The target is a protein from Pseudomonadota that contains a limonene-1,2-epoxide hydrolase domain. Its site is a mostly helical surface, with a few strand and loop residues, that mixes hydrophobic and charged side chains.

Target sequence: MTRAPFDIIREFLDAWSTGPEPLEKAIRDLFRADTEWINMGLSKTVGPDQALAMGAKFEAAMGYAKITVETLHIAANGNVVLTERMDRLIAADGREIGAFALAGIFELDHDGKLIRWRDYTDPSAVAAIRGH

The starting binder is an antibody Fv: VH: QVQLVQSGAEVKKPGASVKVSCKASGYNFKKYAMEWVRQAPRQGLEWMGEIGISRVPKRLNQKFKDRVTMTRDTSTSTVYMELSSLRSEDTAVYYCARDSGFSGFDYWGQGTLVTVSS VL: DIVMTQTPLSLSVTPGQPASISCRSSQSLEEIFGFKLLYWYLHKPGQPPQLLIYEVSNRASGVPDRFSGSGSGTDFTLKISRVEAEDVGVYYCMQYLDDPLTFGGGTKVEIK

Modelled complex:
């Protein structure tokens, strides 16, 4: 294991913008069976299977084709990576359905696998995009 | 228009297997999961499991884990549910239903009666 | 498993009168992304179940406004302001918070 945590997370986030198949691979490569992914106050999943299932439900509910991730700032402190991002829901025709400003914390083990991922966002932005 | 059409009624002996099909039309089959729900005579509705889009693992009610197999064929827009080692208690109407994510099971098949009798 | 308990088990209602059905969950139905994970289905005789209410209070397409849902936490209610002949059937609540997805035991509504 030779890659820095900063580079691991930057590459992971970049994969999101390329589409659902590269994203699925990125999740399965980074996540452990016990990885916790927490959208604070909104959701929690454990492991890659739950994460992918939650994503599919969210996609069906929101009607997007992909999520793009724009990393605004990224910094590492040891095995902890901190990000500020803009995540955007993009429809099949390229229209932006909505956007989330997020702060995210990634905790890696010494093998470069994800222990925990916590995202913080304004819950009212999620409610505004849900469309009902 | 969204439509789910299931295979016809089946009569089976205990210990056999049954495979029920659910053919979808009128929507993008690849973007939605499919649920299976059954109802035994004079009983309520019971969730059996969900087969998701191809990149998402199936979710099974652990009550049926060792006996139920779900598959999908995107080329024919068809989902299958196979229940093995049938018992008389498995006599029920079996429904497929489209999962709209958090919007619930919005479209249902017509149901398939499976009768298990010796 | 989250147990969903419906009361009453059956209702016999004079046409035009209101009906109320209670659904109680064995644990609080916490929201996921603000989605409220409680649903109501109507199973009419000779038909498959149909979605009636999603996310506690939203009527599915084509559902008349005499149907309303409410509640939070562990306690949920479906109300029919004026019961009509076409409302006969068994009503089921369902939770979508945790696997296995579970339905209430059903409430049979009949016209007397």

Numbering is sequential along each chain. Binder residues carry the label VH or VL, and unlabelled residues belong to the target. All structures here are predicted, and every effect comes from a computed assessment of the interface, not a measurement. Each step mutates the best design so far, called the incumbent.

## Step 1: VH Arg59Leu

VH Arg59, in CDR-H2, lies close to the like charge of Lys57. Replacing it with leucine is predicted to leave binding about the same, and the starting design remains the incumbent. The leucine makes no lasting contact, while VH Glu50 gains a salt bridge to Lys57. This looks favorable electrostatically, so the contacts do not explain the lack of benefit.

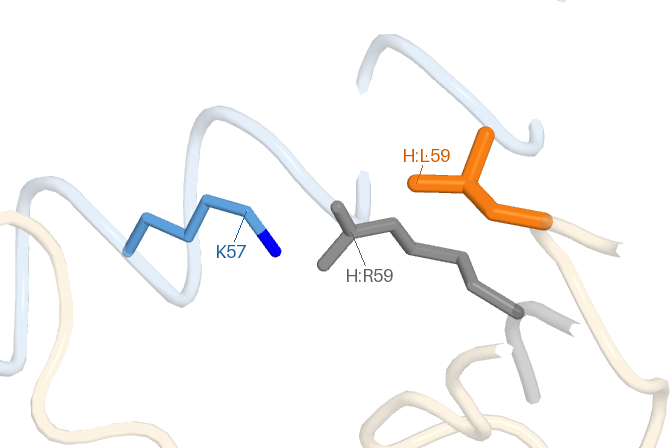
VH Arg59Leu beside Lys57, with the old side chain in gray, the new one in orange and the target in blue. Here and below, any dashes link polar atoms that lie close in one sampled model; the discussion ignores those that don't recur across predictions.

## Step 2: VL Ile32Leu

In CDR-L1, VL Ile32 rests against Ser43 and Met54. Its isomer leucine is expected to hurt binding and is not kept. Leucine touches the same residues, so the cause is unclear, though the β-branched shape of isoleucine may fit better.

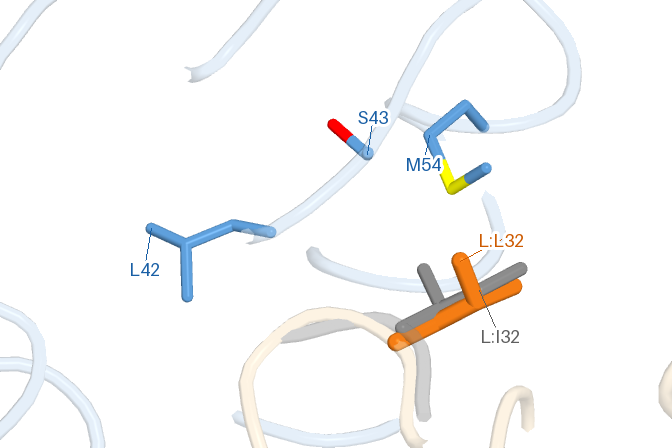
VL Ile32Leu with Leu42, Ser43 and Met54.

## Step 3: VH Phe102Gln

VH Phe102, in CDR-H3, lies against Lys57. Glutamine here is predicted to impair binding severely, and phenylalanine stays. The variant cannot be placed reliably on the target, so its contacts are unknown. Lysine has a long hydrocarbon stem, which an aromatic ring probably covers better than a polar amide does.

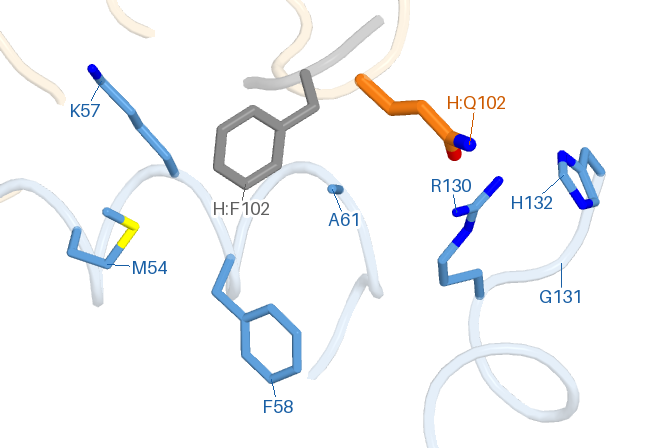
VH Phe102Gln laid onto the incumbent's pose, near Met54, Lys57, Phe58, Ala61 and Arg130.

## Step 4: VL Phe33Leu

VL Phe33, in CDR-L1, touches Asn39, Leu42, Ser43, Met54, Phe58 and Val126, and shares a backbone hydrogen bond with Leu42. The mutation is predicted to improve binding, and the variant becomes the incumbent.

Leucine keeps the backbone bond and confines its packing to Ser43, Met54 and Phe58. Elsewhere, VH Tyr32 meets Ala60, and VH Glu50 and VH Asp99 form salt bridges with Lys57. The smaller side chain may let the whole Fv settle more favorably, trading local contact for gains on the other chain.

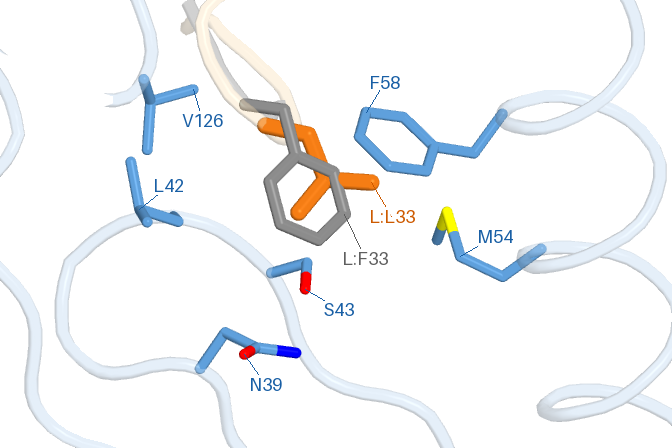
VL Phe33Leu among Asn39, Leu42, Ser43, Met54, Phe58 and Val126.

## Step 5: VH Asp99Lys

This mutation reverses the charge of VH Asp99, the CDR-H3 residue paired with Lys57. It is expected to hurt binding badly, so the aspartate is retained. No dependable pose emerges, but the likely cause is that a salt bridge gives way to repulsion between lysines.

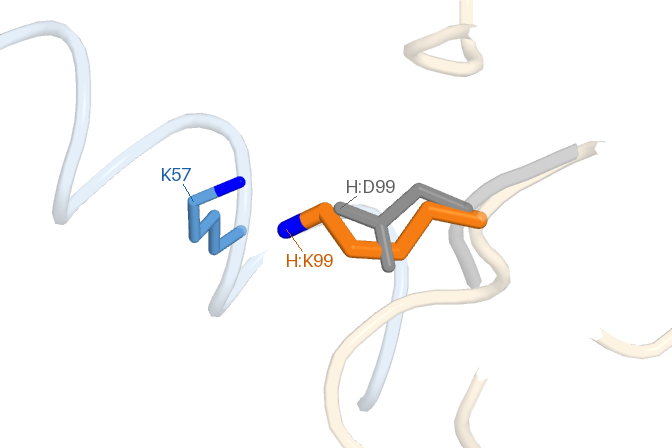
VH Asp99Lys laid onto the incumbent's pose beside Lys57.

## Step 6: VH Ser100Thr + VH Phe102Met + VL Tyr96Trp

In the incumbent, VH Ser100 grazes Ala60 and Ala61, and VH Phe102 contacts Met54 and Lys57. VL Tyr96, in CDR-L3, both leans on Lys57 and hydrogen-bonds to it. Together the mutations are predicted to impair binding, and none is carried forward.

Threonine remains marginal, methionine touches Lys57 but not Met54, and tryptophan lies against Lys57 without the hydrogen bond. Either loss could matter, but their effects cannot be separated.

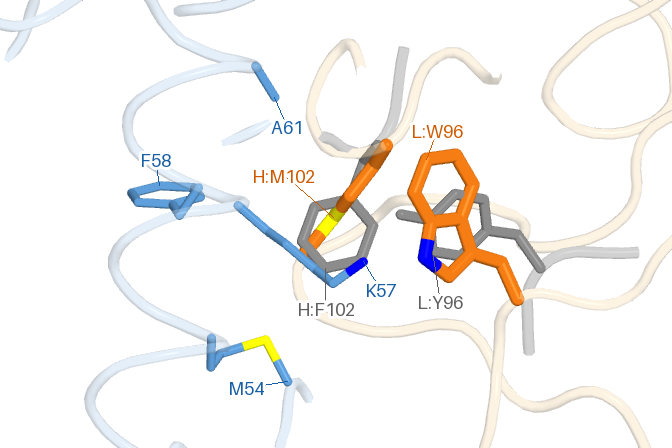
VH Phe102Met and VL Tyr96Trp with Met54, Lys57, Phe58 and Ala61.

## Step 7: VH Ser100Arg

VH Ser100, in CDR-H3, has only glancing contact with Ala60 and Ala61. Arginine is expected to help binding, and it joins VL Leu33 in the incumbent.

The arginine hydrogen-bonds to the backbone of both alanines, and its own backbone bonds to that of Ala61. VH Phe102 also gains a backbone bond with Lys57, and VH Ser103 comes against Ala61. A long hydrogen-bond donor can probably reach carbonyl oxygens that serine cannot, drawing the loop closer.

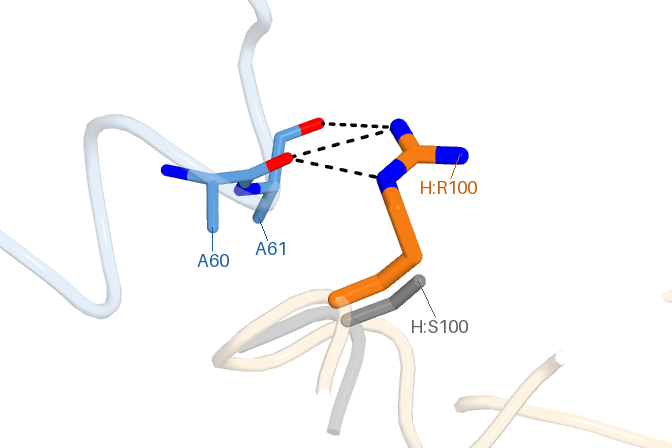
VH Ser100Arg beside Ala60 and Ala61.

## Step 8: VH Arg55Pro + VH Arg100Gly + VL Leu33Phe

VH Arg55, in CDR-H2, touches Glu24, forms a salt bridge with Glu59 and bonds through its backbone to Arg28. VH Arg100 bonds to Ala60 and Ala61, while VL Leu33 engages Leu42, Ser43, Met54 and Phe58. The combination is predicted to impair binding greatly, and the incumbent stands.

Proline keeps only the Glu24 contact, glycine scarcely reaches the alanines, and phenylalanine resumes its original contacts. VH Tyr32 and VH Ser103 lose their packing and VH Phe102 its backbone bond, although VH Val56 now meets Ala56 and VH Phe102 meets Ala61. Undoing both earlier gains plausibly contributes, which leaves the proline's share unknown.

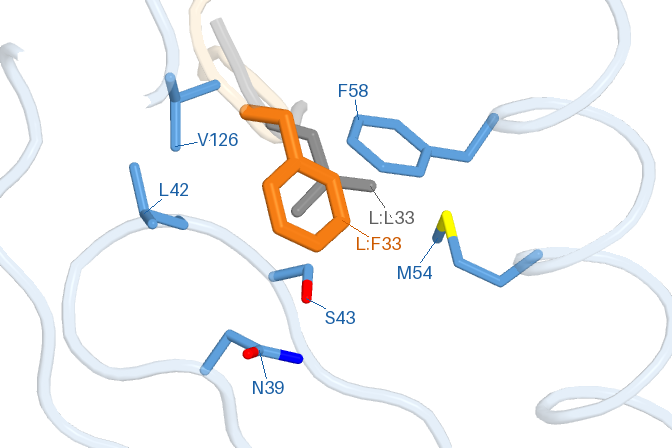
VL Leu33Phe among Asn39, Leu42, Ser43, Met54, Phe58 and Val126.

## Step 9: VH Arg100Ser + VL Leu33Phe + VL Leu97Asn

VH Arg100, bonded to Ala60 and Ala61, and VL Leu33, seated on Ser43, Met54 and Phe58, revert to their starting residues. VL Leu97, in CDR-L3, has no persistent target contact. This set is expected to hurt binding substantially and is discarded.

Neither serine nor asparagine holds on to the target, and phenylalanine regains its wider footprint. VH Phe102 loses its backbone bond to Lys57 and its contact with Phe58, and VH Ser103 leaves Ala61. The result agrees with steps 4 and 7, though an indirect effect of the asparagine is possible.

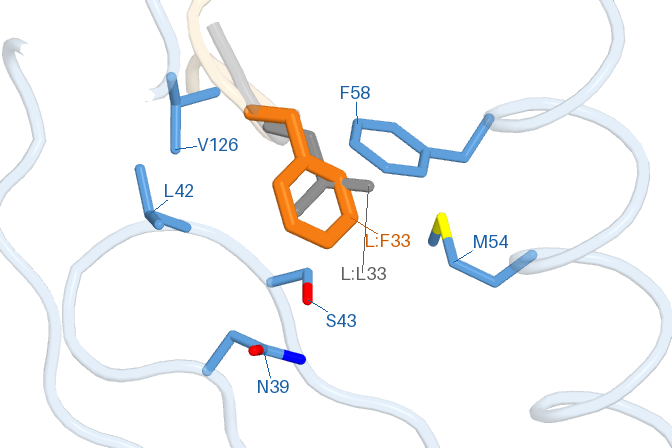
The VL Leu33Phe reversion with Asn39, Leu42, Ser43, Met54, Phe58 and Val126.

## Step 10: VH Arg55Phe

VH Arg55, which contacts Glu24, Arg28 and Glu59, now changes alone. Predicted binding is essentially unchanged, and arginine stays. Phenylalanine preserves the Glu24 contact and the backbone bond to Arg28, and it adds packing against Leu52. That hydrophobic contact may offset the lost salt bridge to Glu59.

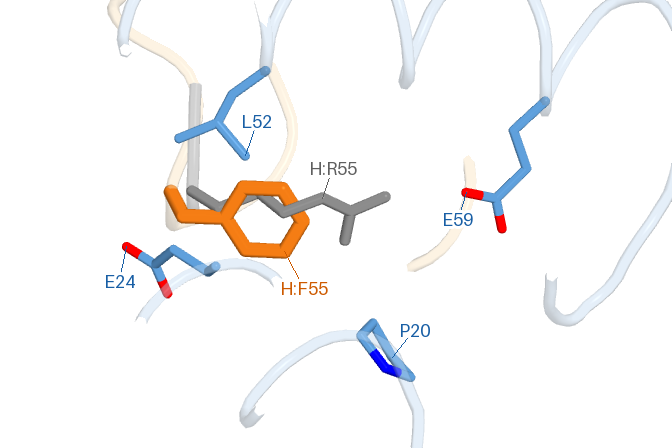
VH Arg55Phe with Pro20, Glu24, Leu52 and Glu59.

## Step 11: VH Arg100Asp

An acid replaces VH Arg100, which bonds to the backbone of Ala60 and Ala61. The change is predicted to impair binding sharply and is rejected.

Aspartate makes no stable contact. VH Lys31 loses a hydrogen bond to the Tyr64 backbone, VH Tyr32 leaves Ala60, and VH Arg55 loses its bond to Arg28, although VL Ile32 gains contact with Ser43. A short carboxylate cannot donate hydrogen bonds to carbonyls and may repel them, disturbing neighboring loops.

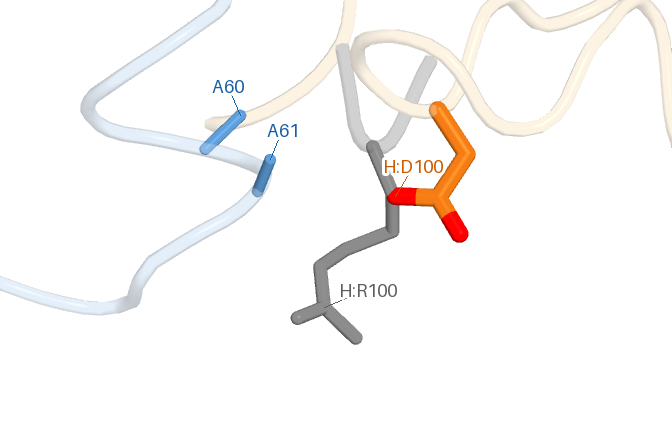
VH Arg100Asp beside Ala60 and Ala61.

## Step 12: VH Ser103Trp

VH Ser103, in CDR-H3, sits against Ala61. Tryptophan is expected to hurt binding, so the incumbent is unchanged. The ring still touches Ala61, but the backbone bonds from VH Arg100 to Ala61 and from VH Phe102 to Lys57 disappear. So bulky a group may displace the loop without adding useful contact.

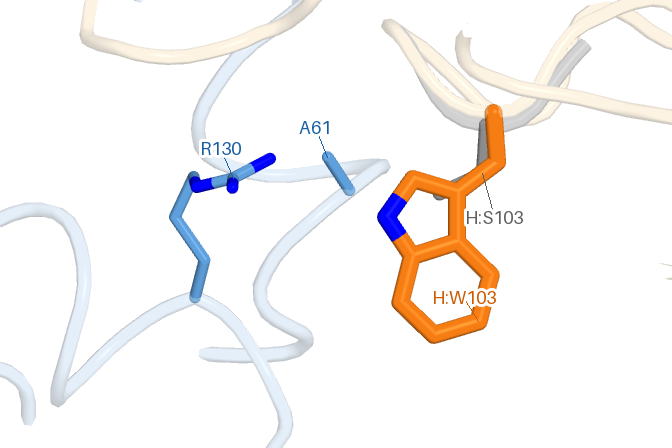
VH Ser103Trp near Ala61 and Arg130.

## Step 13: VH Ile53Met

VH Ile53, in CDR-H2, just brushes Ala56. Methionine is expected neither to help nor to hurt, and it is not adopted. It finds no consistent partner, and presumably little is lost because the original contact is so slight.

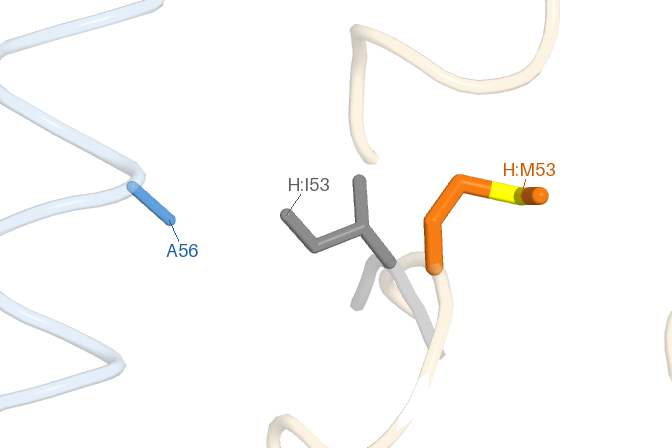
VH Ile53Met beside Ala56.

## Step 14: VH Ile53Tyr + VH Lys58Pro + VH Ser103Leu

VH Ile53 skims Ala56, VH Lys58 in the same loop has no regular contact, and VH Ser103 touches Ala61. Jointly the mutations are predicted to improve binding, and all three enter the incumbent.

Tyrosine spreads across Ala53, Ala56 and Lys57, proline stays off the target, and leucine keeps the Ala61 contact. VH Ser54 gains a hydrogen bond to Glu24, while VH Arg55 leaves Glu24 and nears the like charge of Arg28. VH Val56 loses Ala53, and the backbone of VH Arg100 loses its bond to Ala61. The tyrosine's broader packing is a plausible source of the gain, and proline may stiffen CDR-H2, but no mutation can be credited alone.

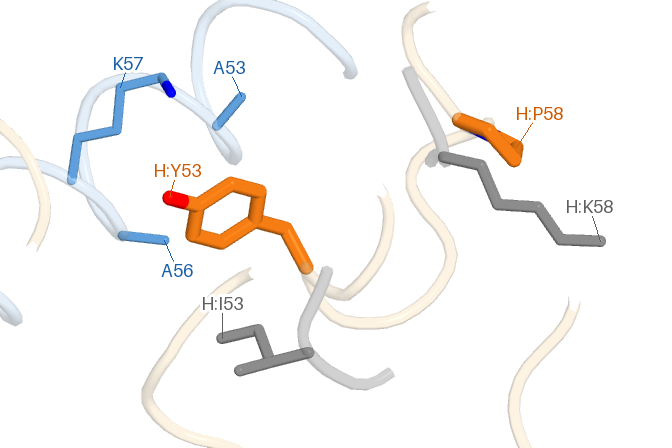
VH Ile53Tyr and VH Lys58Pro with Ala53, Ala56 and Lys57.

## The resulting design

The best design is that of step 14, which is predicted to bind far better than the start and has a confidently modelled interface. It carries VH Ile53Tyr + VH Lys58Pro + VH Ser100Arg + VH Ser103Leu + VL Phe33Leu.

Final sequence: VH: QVQLVQSGAEVKKPGASVKVSCKASGYNFKKYAMEWVRQAPRQGLEWMGEIGYSRVPPRLNQKFKDRVTMTRDTSTSTVYMELSSLRSEDTAVYYCARDRGFLGFDYWGQGTLVTVSS VL: DIVMTQTPLSLSVTPGQPASISCRSSQSLEEILGFKLLYWYLHKPGQPPQLLIYEVSNRASGVPDRFSGSGSGTDFTLKISRVEAEDVGVYYCMQYLDDPLTFGGGTKVEIK

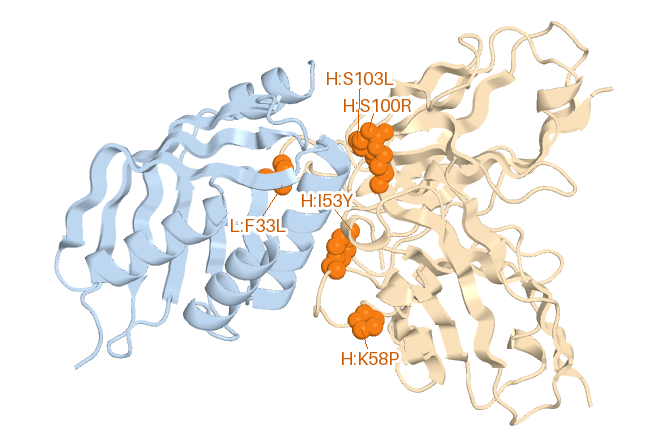
The final complex, with the target in pale blue, the binder in pale orange and the side chains that differ from the start as orange spheres.

## What this target wants

The predictions favor a binder that surrounds Lys57, with acids at VH 50 and VH 99 for its charge, and aromatic rings at VH 102 and VL 96 against its side chain. The patch around Ser43, Met54 and Phe58 favors isoleucine at VL 32 and leucine at VL 33, whose backbone pairs with Leu42. Salt bridges from VH Lys31 to Glu59 and from VL Glu55 to Arg130 are present in both the starting and final designs, as is packing by VL Phe35, but these are untested.

At VH 100 the predictions favor arginine, probably as a long donor to the backbone of Ala60 and Ala61, although it is not among the final model's clear contacts. VH Tyr53, VH Pro58 and VH Leu103 are supported only as a set, while VH 55 tolerates phenylalanine and VH 59 leucine. The predictions argue against a positive charge at VH 99, an acid at VH 100, a polar amide at VH 102, and the bulk of tryptophan at VH 103 or phenylalanine at VL 33.